# A helical minibinder against a STAS/SEC14 domain

The surface covered by this binder belongs to a STAS/SEC14 domain-containing protein from Chamaesiphon minutus. It is a patch of strands bearing serines, histidines, valines and aspartates, bordered by loops, one of which presents a valine, a proline and a tyrosine in a row. All structures and outcomes here are computed, and none comes from measurement.

Target: MESIVLMSEAVGEVAISDIAMIPRIENERDRLSIAIVYSESDYGNADISGTPESLRQVCQFMIDFVESDRVEATIATLNVDPVPYDRCLQFLSIRREVGAVKVSAIDDKLEIVGNGDRLTTFADWFNFPDDTANGYHCHHEPWDGNEEWVHPQSLPLVIGVGSR

Starting binder, 88 residues: MTKEEVRKKAKELAKKLKKFGVQAYQIKQILNVVEDKLDESDDEEVLENIADILEEILEDFKKSLDNPLTDEEKDEKIEYYKEKLKEA

The binder's second helix lays A24, I27, K28 and L31 against the target's V83–Y85 loop, while K11 and K18 of its first helix pair with target D81 and D86. Each trial makes one or more swaps in the incumbent, the best design so far.

## Trial 1: Q23→I, I27→M, D36→Q

Binder Q23 rests on target Y43, and I27 on target P84. Binder D36 hydrogen-bonds to the target's S163 and pairs with its R164. If these swaps go ahead, the incumbent is predicted to remain by far the better binder.

The variant cannot be placed reliably. Losing the charge pair may matter, but the swaps cannot be judged separately.

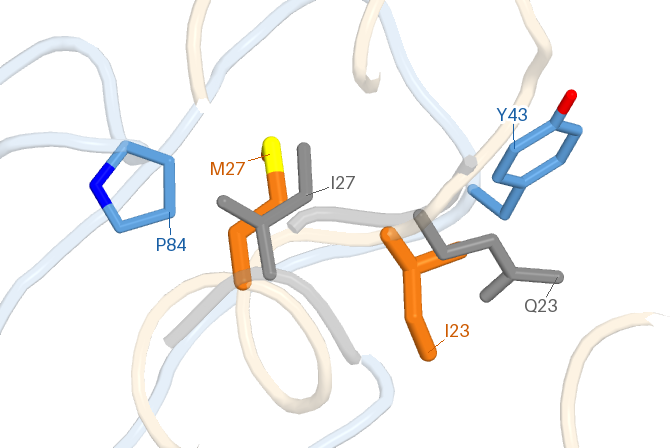
Q23→I and I27→M overlaid on the earlier pose near target Y43 and P84, with old side chains gray, new ones orange and target residues blue. Here and below, any dashes link polar atoms that lie close in one sampled model; the text counts only contacts that most of the models share.

## Trial 2: A24→L

The small A24, on binder helix 2, touches target Y85. For this variant, predicted binding strength grows, and it becomes the incumbent.

Leucine reaches target P84 as well as Y85, and binder Q29 gains hydrogen bonds to target H137 and the G135 backbone. The longer side chain probably covers the proline and tyrosine rings more fully and helps seat the helix.

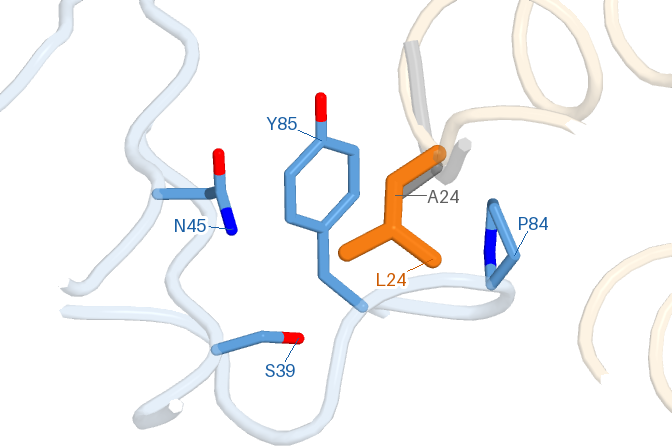
A24→L beside target S39, N45, P84 and Y85.

## Trial 3: K9→R, F20→L, I78→V

Binder K9 and F20 in helix 1 and I78 in helix 4 have no lasting contact with the target. With these swaps made, binding is expected to improve, and all three are carried forward.

The new residues also stay off the target, so contacts do not explain the gain.

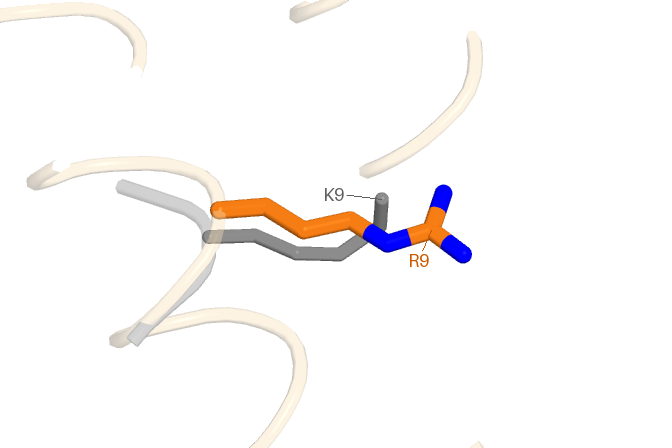
K9→R, with no target residue near enough to draw.

## Trial 4: K28→S, Q29→Y, K82→Y

Binder K28 lies along target P84 and Y85, forming a salt bridge with D47 and a hydrogen bond with S49. Binder Q29 bonds to target G135 and H137, while K82, in helix 4, grazes that glycine. These swaps bring predicted binding down against the incumbent.

The binder shifts. Serine keeps only target P84, the tyrosine at 29 leans on G135 without hydrogen bonding, and the one at 82 brushes N134. The lost polar links are the likely cost.

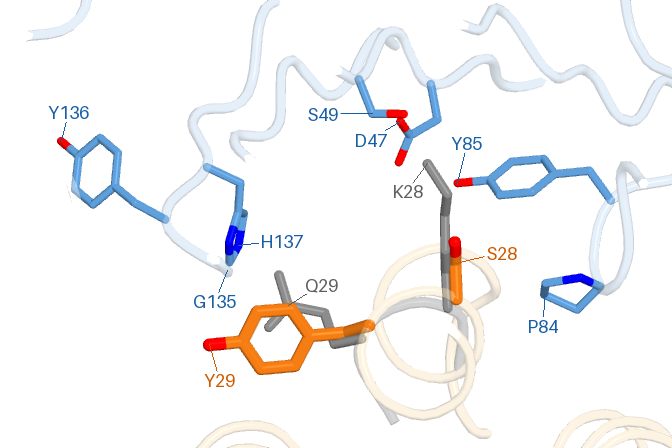
K28→S and Q29→Y among target D47, S49, P84, Y85, G135 and H137.

## Trial 5: E55→M

Binder E55, in helix 3, has no regular target partner. The prediction for this swap is roughly unchanged binding, and the incumbent stays.

Methionine finds no partner either. Binder Q29 loses its bond to the target's G135 backbone, apparently at little cost.

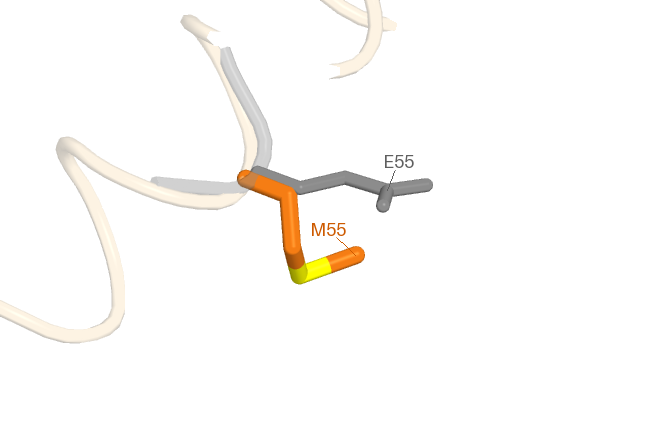
E55→M, with no target residue in drawing range.

## Trial 6: K28→T, L31→F, D36→E

On helix 2, K28 engages target D47, S49, P84 and Y85, L31 meets target V83, and D36 bonds to target S163. If the swaps go ahead, the incumbent is expected to bind far better than the variant.

No dependable arrangement emerges. Threonine cannot replace lysine's reach or charge, and phenylalanine may crowd the loop, but neither effect is isolated.

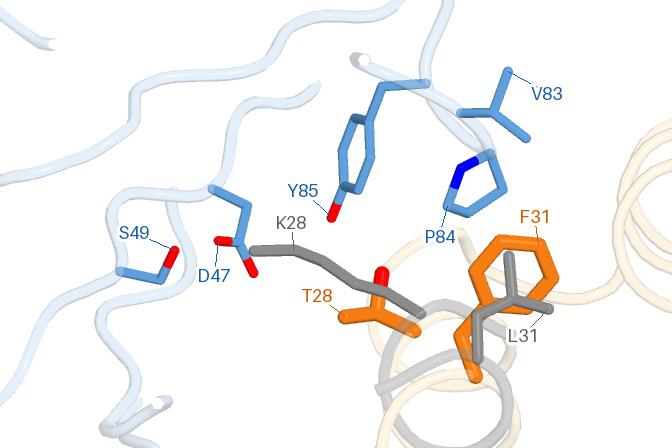
K28→T and L31→F near target D47, S49, V83, P84 and Y85.

## Trial 7: K11→E, A14→V, Y25→V

Binder K11 pairs with target D81, and A14 skims target V83 and P84. On helix 2, Y25 lies against target H137, H139 and V158. For this variant, computed binding strength shrinks sharply.

Its position on the target is uncertain. Plausibly, glutamate repels target D81 and valine leaves the tyrosine's space underfilled.

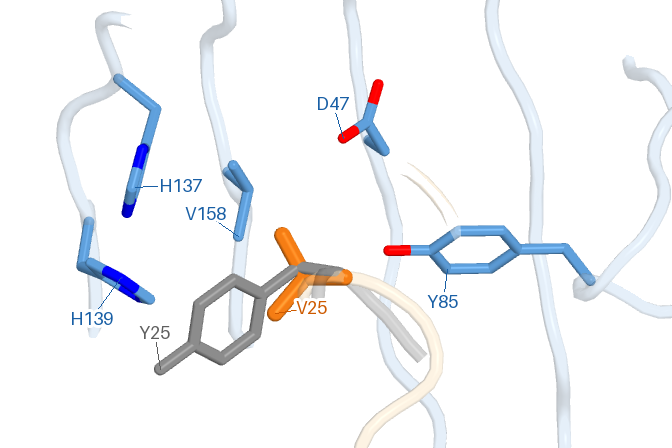
Y25→V overlaid on the earlier pose, with target D47, Y85, H137, H139 and V158.

## Trial 8: Y25→K, Q29→K, L31→K

Together, binder Y25, Q29 and L31 cover target V83, G135, H137, H139 and V158. Were all three to become lysine, predicted binding would be severely compromised.

The model offers no trustworthy placement. Putting charges where a ring, an amide and a hydrocarbon chain meet the target probably costs both fit and hydration.

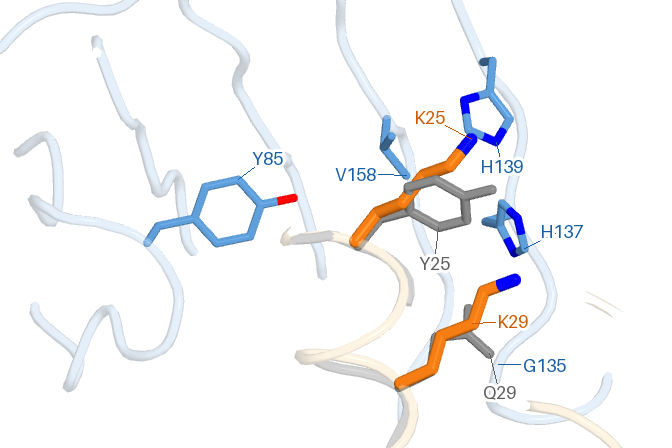
Y25→K and Q29→K overlaid on the earlier pose, with target Y85, G135, H137, H139 and V158.

## Trial 9: R9→K, K18→R, L65→I

Binder K18 forms a salt bridge with target D86, whereas binder R9 and L65 sit outside the interface. These swaps send modelled binding far below the incumbent's.

The complex is too uncertain for contacts to explain the loss. Each swap preserves chemical class, which evidently does not make the combination harmless.

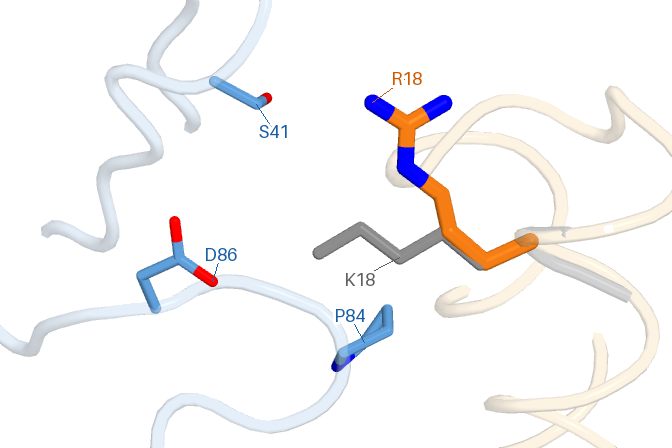
K18→R overlaid on the earlier pose, with target S41, P84 and D86.

## Trial 10: D66→E

Binder D66, in helix 3, makes no persistent target contact. The prediction is improved binding, and this variant becomes the incumbent.

Glutamate keeps the charge, adds a methylene group and likewise stays clear of the target. The contacts offer no explanation.

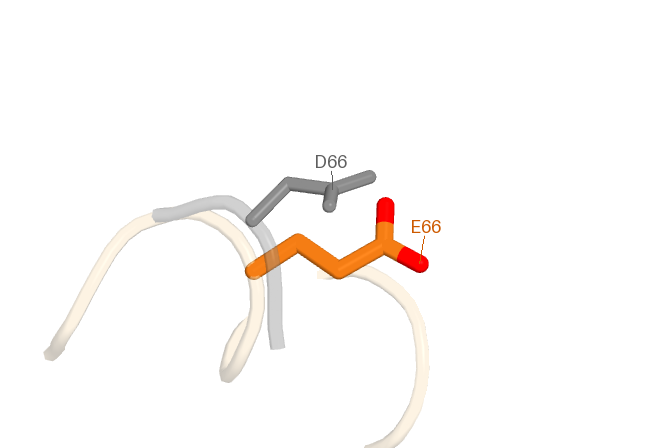
D66→E, with no target residue close enough to show.

## Trial 11: Y25→R, D39→L, E72→K

Binder Y25 contacts target H137, H139 and V158, and binder D39 pairs with target R164. E72, in helix 4, has no target partner. If these swaps proceed, the incumbent is predicted to be much the stronger binder.

The variant shifts, and its arginine keeps target H137 and V158 but misses H139. Leucine only grazes target R164, and binder Q29 loses its bond to H137. Losses at both ends of helix 2 probably add up.

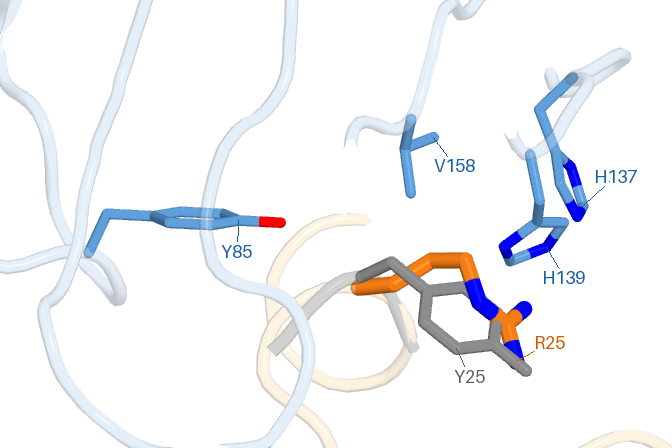
Y25→R beside target Y85, H137, H139 and V158.

## Trial 12: Q29→T, D36→K, E76→Y

Binder Q29 bonds to target G135 and H137, and D36 to target S163, while binder E76 is off the interface. For this variant, predicted binding strength falls steeply.

No convincing bound structure results. Threonine may be too short for glutamine's bonds, and lysine may be unwelcome near target R164.

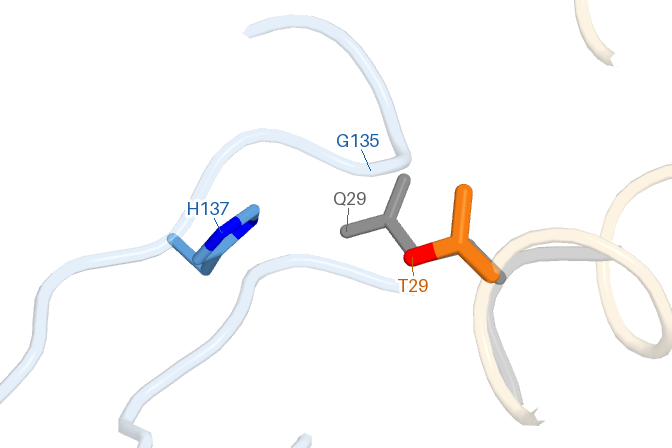
Q29→T beside target G135 and H137.

## Trial 13: L24→K, K28→L, D39→N

Binder L24 and K28 share target P84 and Y85, with K28 also holding target D47 and S49. Binder D39 pairs with target R164. Were these swaps made, binding would be expected to suffer.

The binder adopts a different pose, in which its K24 takes over D47 and S49. Its L28 makes only glancing contacts, and its N39 loses R164. The handover suggests that this acidic site attracts a lysine, although supplying one from position 24 does not make up for the other changes.

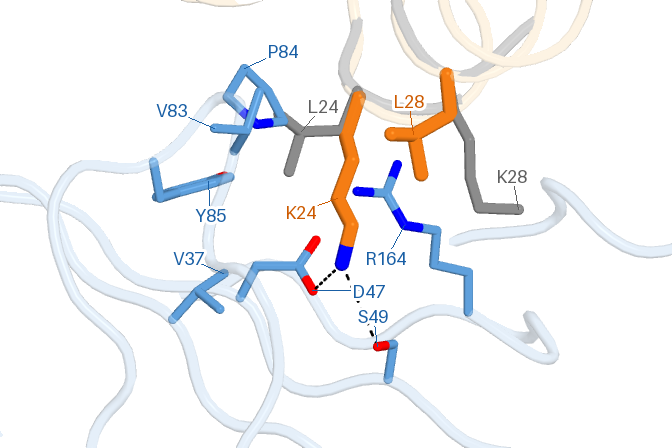
L24→K and K28→L, with the old binder overlaid on the new pose, near target D47, S49, V83, P84, Y85 and R164.

## Trial 14: D71→E

Binder D71, in helix 4, does not steadily touch the target. The swap leaves predicted binding about level with the incumbent's and is not kept.

Glutamate also remains unengaged, consistent with a change the interface hardly feels.

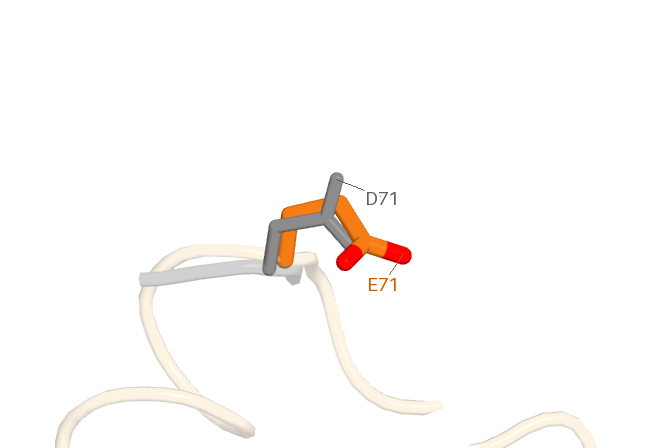
D71→E, with no target residue near enough to appear.

## Trial 15: Q23→K, L24→E, K86→R

In the incumbent, loop residue Q23 and helix 4 residue K86 have no settled target contact, while L24 covers target P84 and Y85. The prediction is stronger binding, and all three swaps are carried forward.

Binder K23 forms a salt bridge with target D42. Binder E24 retains the ring contacts and adds hydrogen bonds to target S39 and S41, and binder R86 brushes target N134. Glutamate's stem seems to stand in for leucine while its tip reaches the serines, though no single swap can claim the gain.

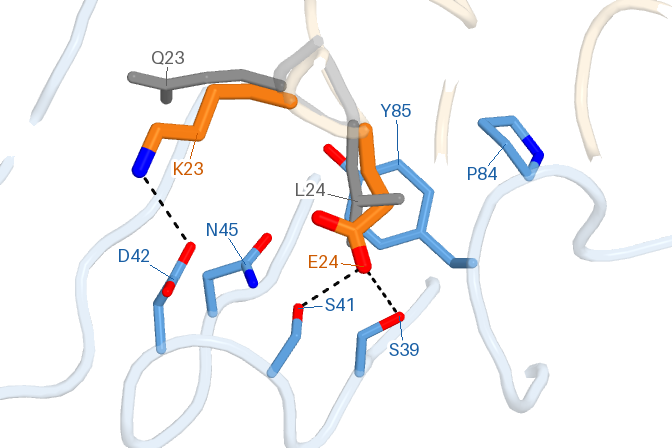
L24→E and Q23→K among target S39, S41, D42, N45, P84 and Y85.

## Trial 16: K11→F, Q29→W, E35→R

Binder K11 pairs with target D81, Q29 bonds to target G135 and H137, and E35 lightly touches target R164. If these swaps go ahead, the incumbent is predicted to bind better by a wide margin.

The pose moves. Phenylalanine meets target V83, and tryptophan spreads over S49, G135 and G160–G162. Binder R35 bonds to target S163 but presses against the like-charged R164, and binder K23 loses target D42. The added bulk apparently cannot repay the lost polar pairings and new repulsion.

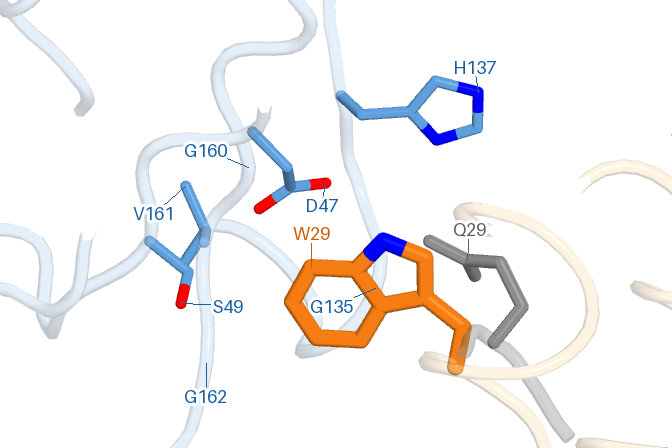
Q29→W among target D47, S49, G135, H137 and G160–G162.

## Trial 17: Y25→I

Binder Y25 now rests on target H139 and V158, with a backbone hydrogen bond to target Y85. For this variant, modelled binding strength shrinks.

Isoleucine touches target H137 and V158 but lacks the H139 contact and the backbone bond. Binder K23 also loses target D42, and K28 leaves target Y85. Hydrophobicity alone seems insufficient here, and the flat ring probably helps position its neighbors.

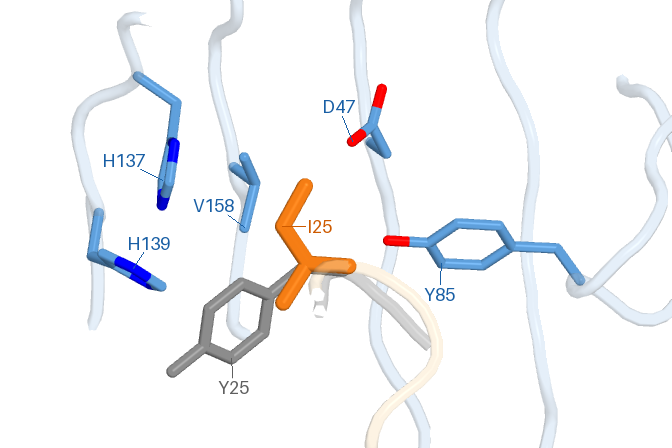
Y25→I near target D47, Y85, H137, H139 and V158.

## Trial 18: Q29→T

Binder Q29 hydrogen-bonds to the target's G135 backbone and H137. Were this swap made alone, predicted binding would be compromised, so the incumbent stays.

Threonine touches both residues but bonds to neither. Binder K28 loses its links to target D47 and S49, and L31 leaves target V83, which K11 now touches. Binder R7 and E24 approach like charges at target R164 and D86. Glutamine's reach likely keeps the wider interface aligned.

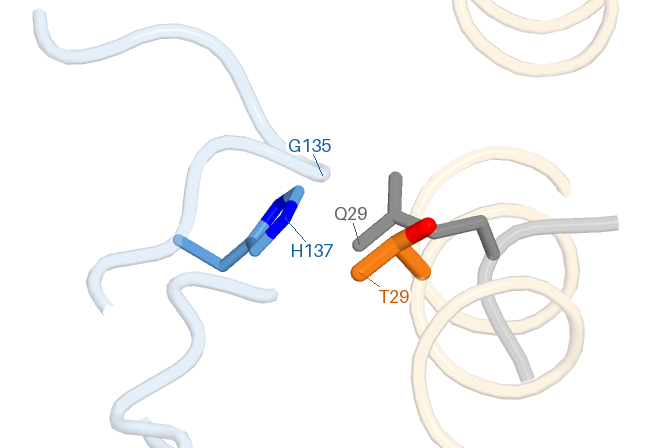
Q29→T next to target G135 and H137.

## What the target wants from a binder

The best design comes from trial 15. It carries K9→R, F20→L, Q23→K, A24→E, D66→E, I78→V and K86→R, and is predicted to bind far better than the start, through a confidently modelled interface.

Final binder: MTKEEVRKRAKELAKKLKKLGVKEYQIKQILNVVEDKLDESDDEEVLENIADILEEILEDFKKSLENPLTDEEKDEKVEYYKEKLREA

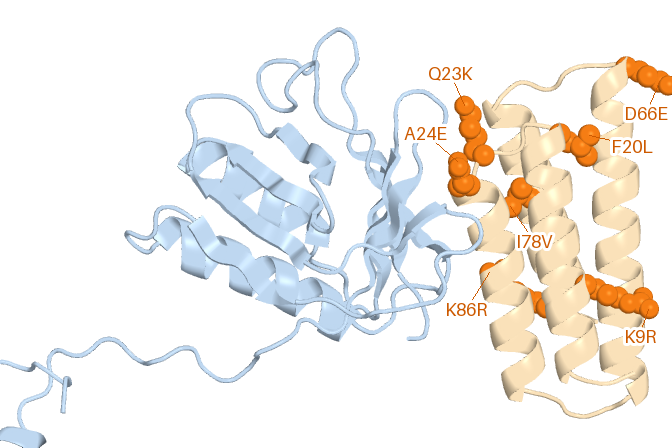
The final complex, with the target pale blue, the binder pale orange and side chains that differ from the start as orange spheres.

The predictions favor an interface carried by binder helix 2. Single swaps support tyrosine at 25 against target H139 and V158, glutamine at 29 for bonding to target G135 and H137, and a side chain longer than alanine at 24 to cover target P84 and Y85. Combined swaps point, less directly, to glutamate at 24 for the target's serines and lysine at 28 for its D47 and S49.

Around this center, the favored design keeps aliphatic I27 and L31 on the target's V83–P84 stretch. It matches binder lysines 11, 18 and 23 to target D81, D86 and D42, and binder aspartates 36 and 39 to target S163 and R164.

The predictions disfavor short, branched replacements at 25 or 29, along with combinations that remove charge partners, put large rings at 29, or add positive charge at 25 or near target R164. Swaps away from the interface can also raise predicted binding, for reasons the contacts do not reveal.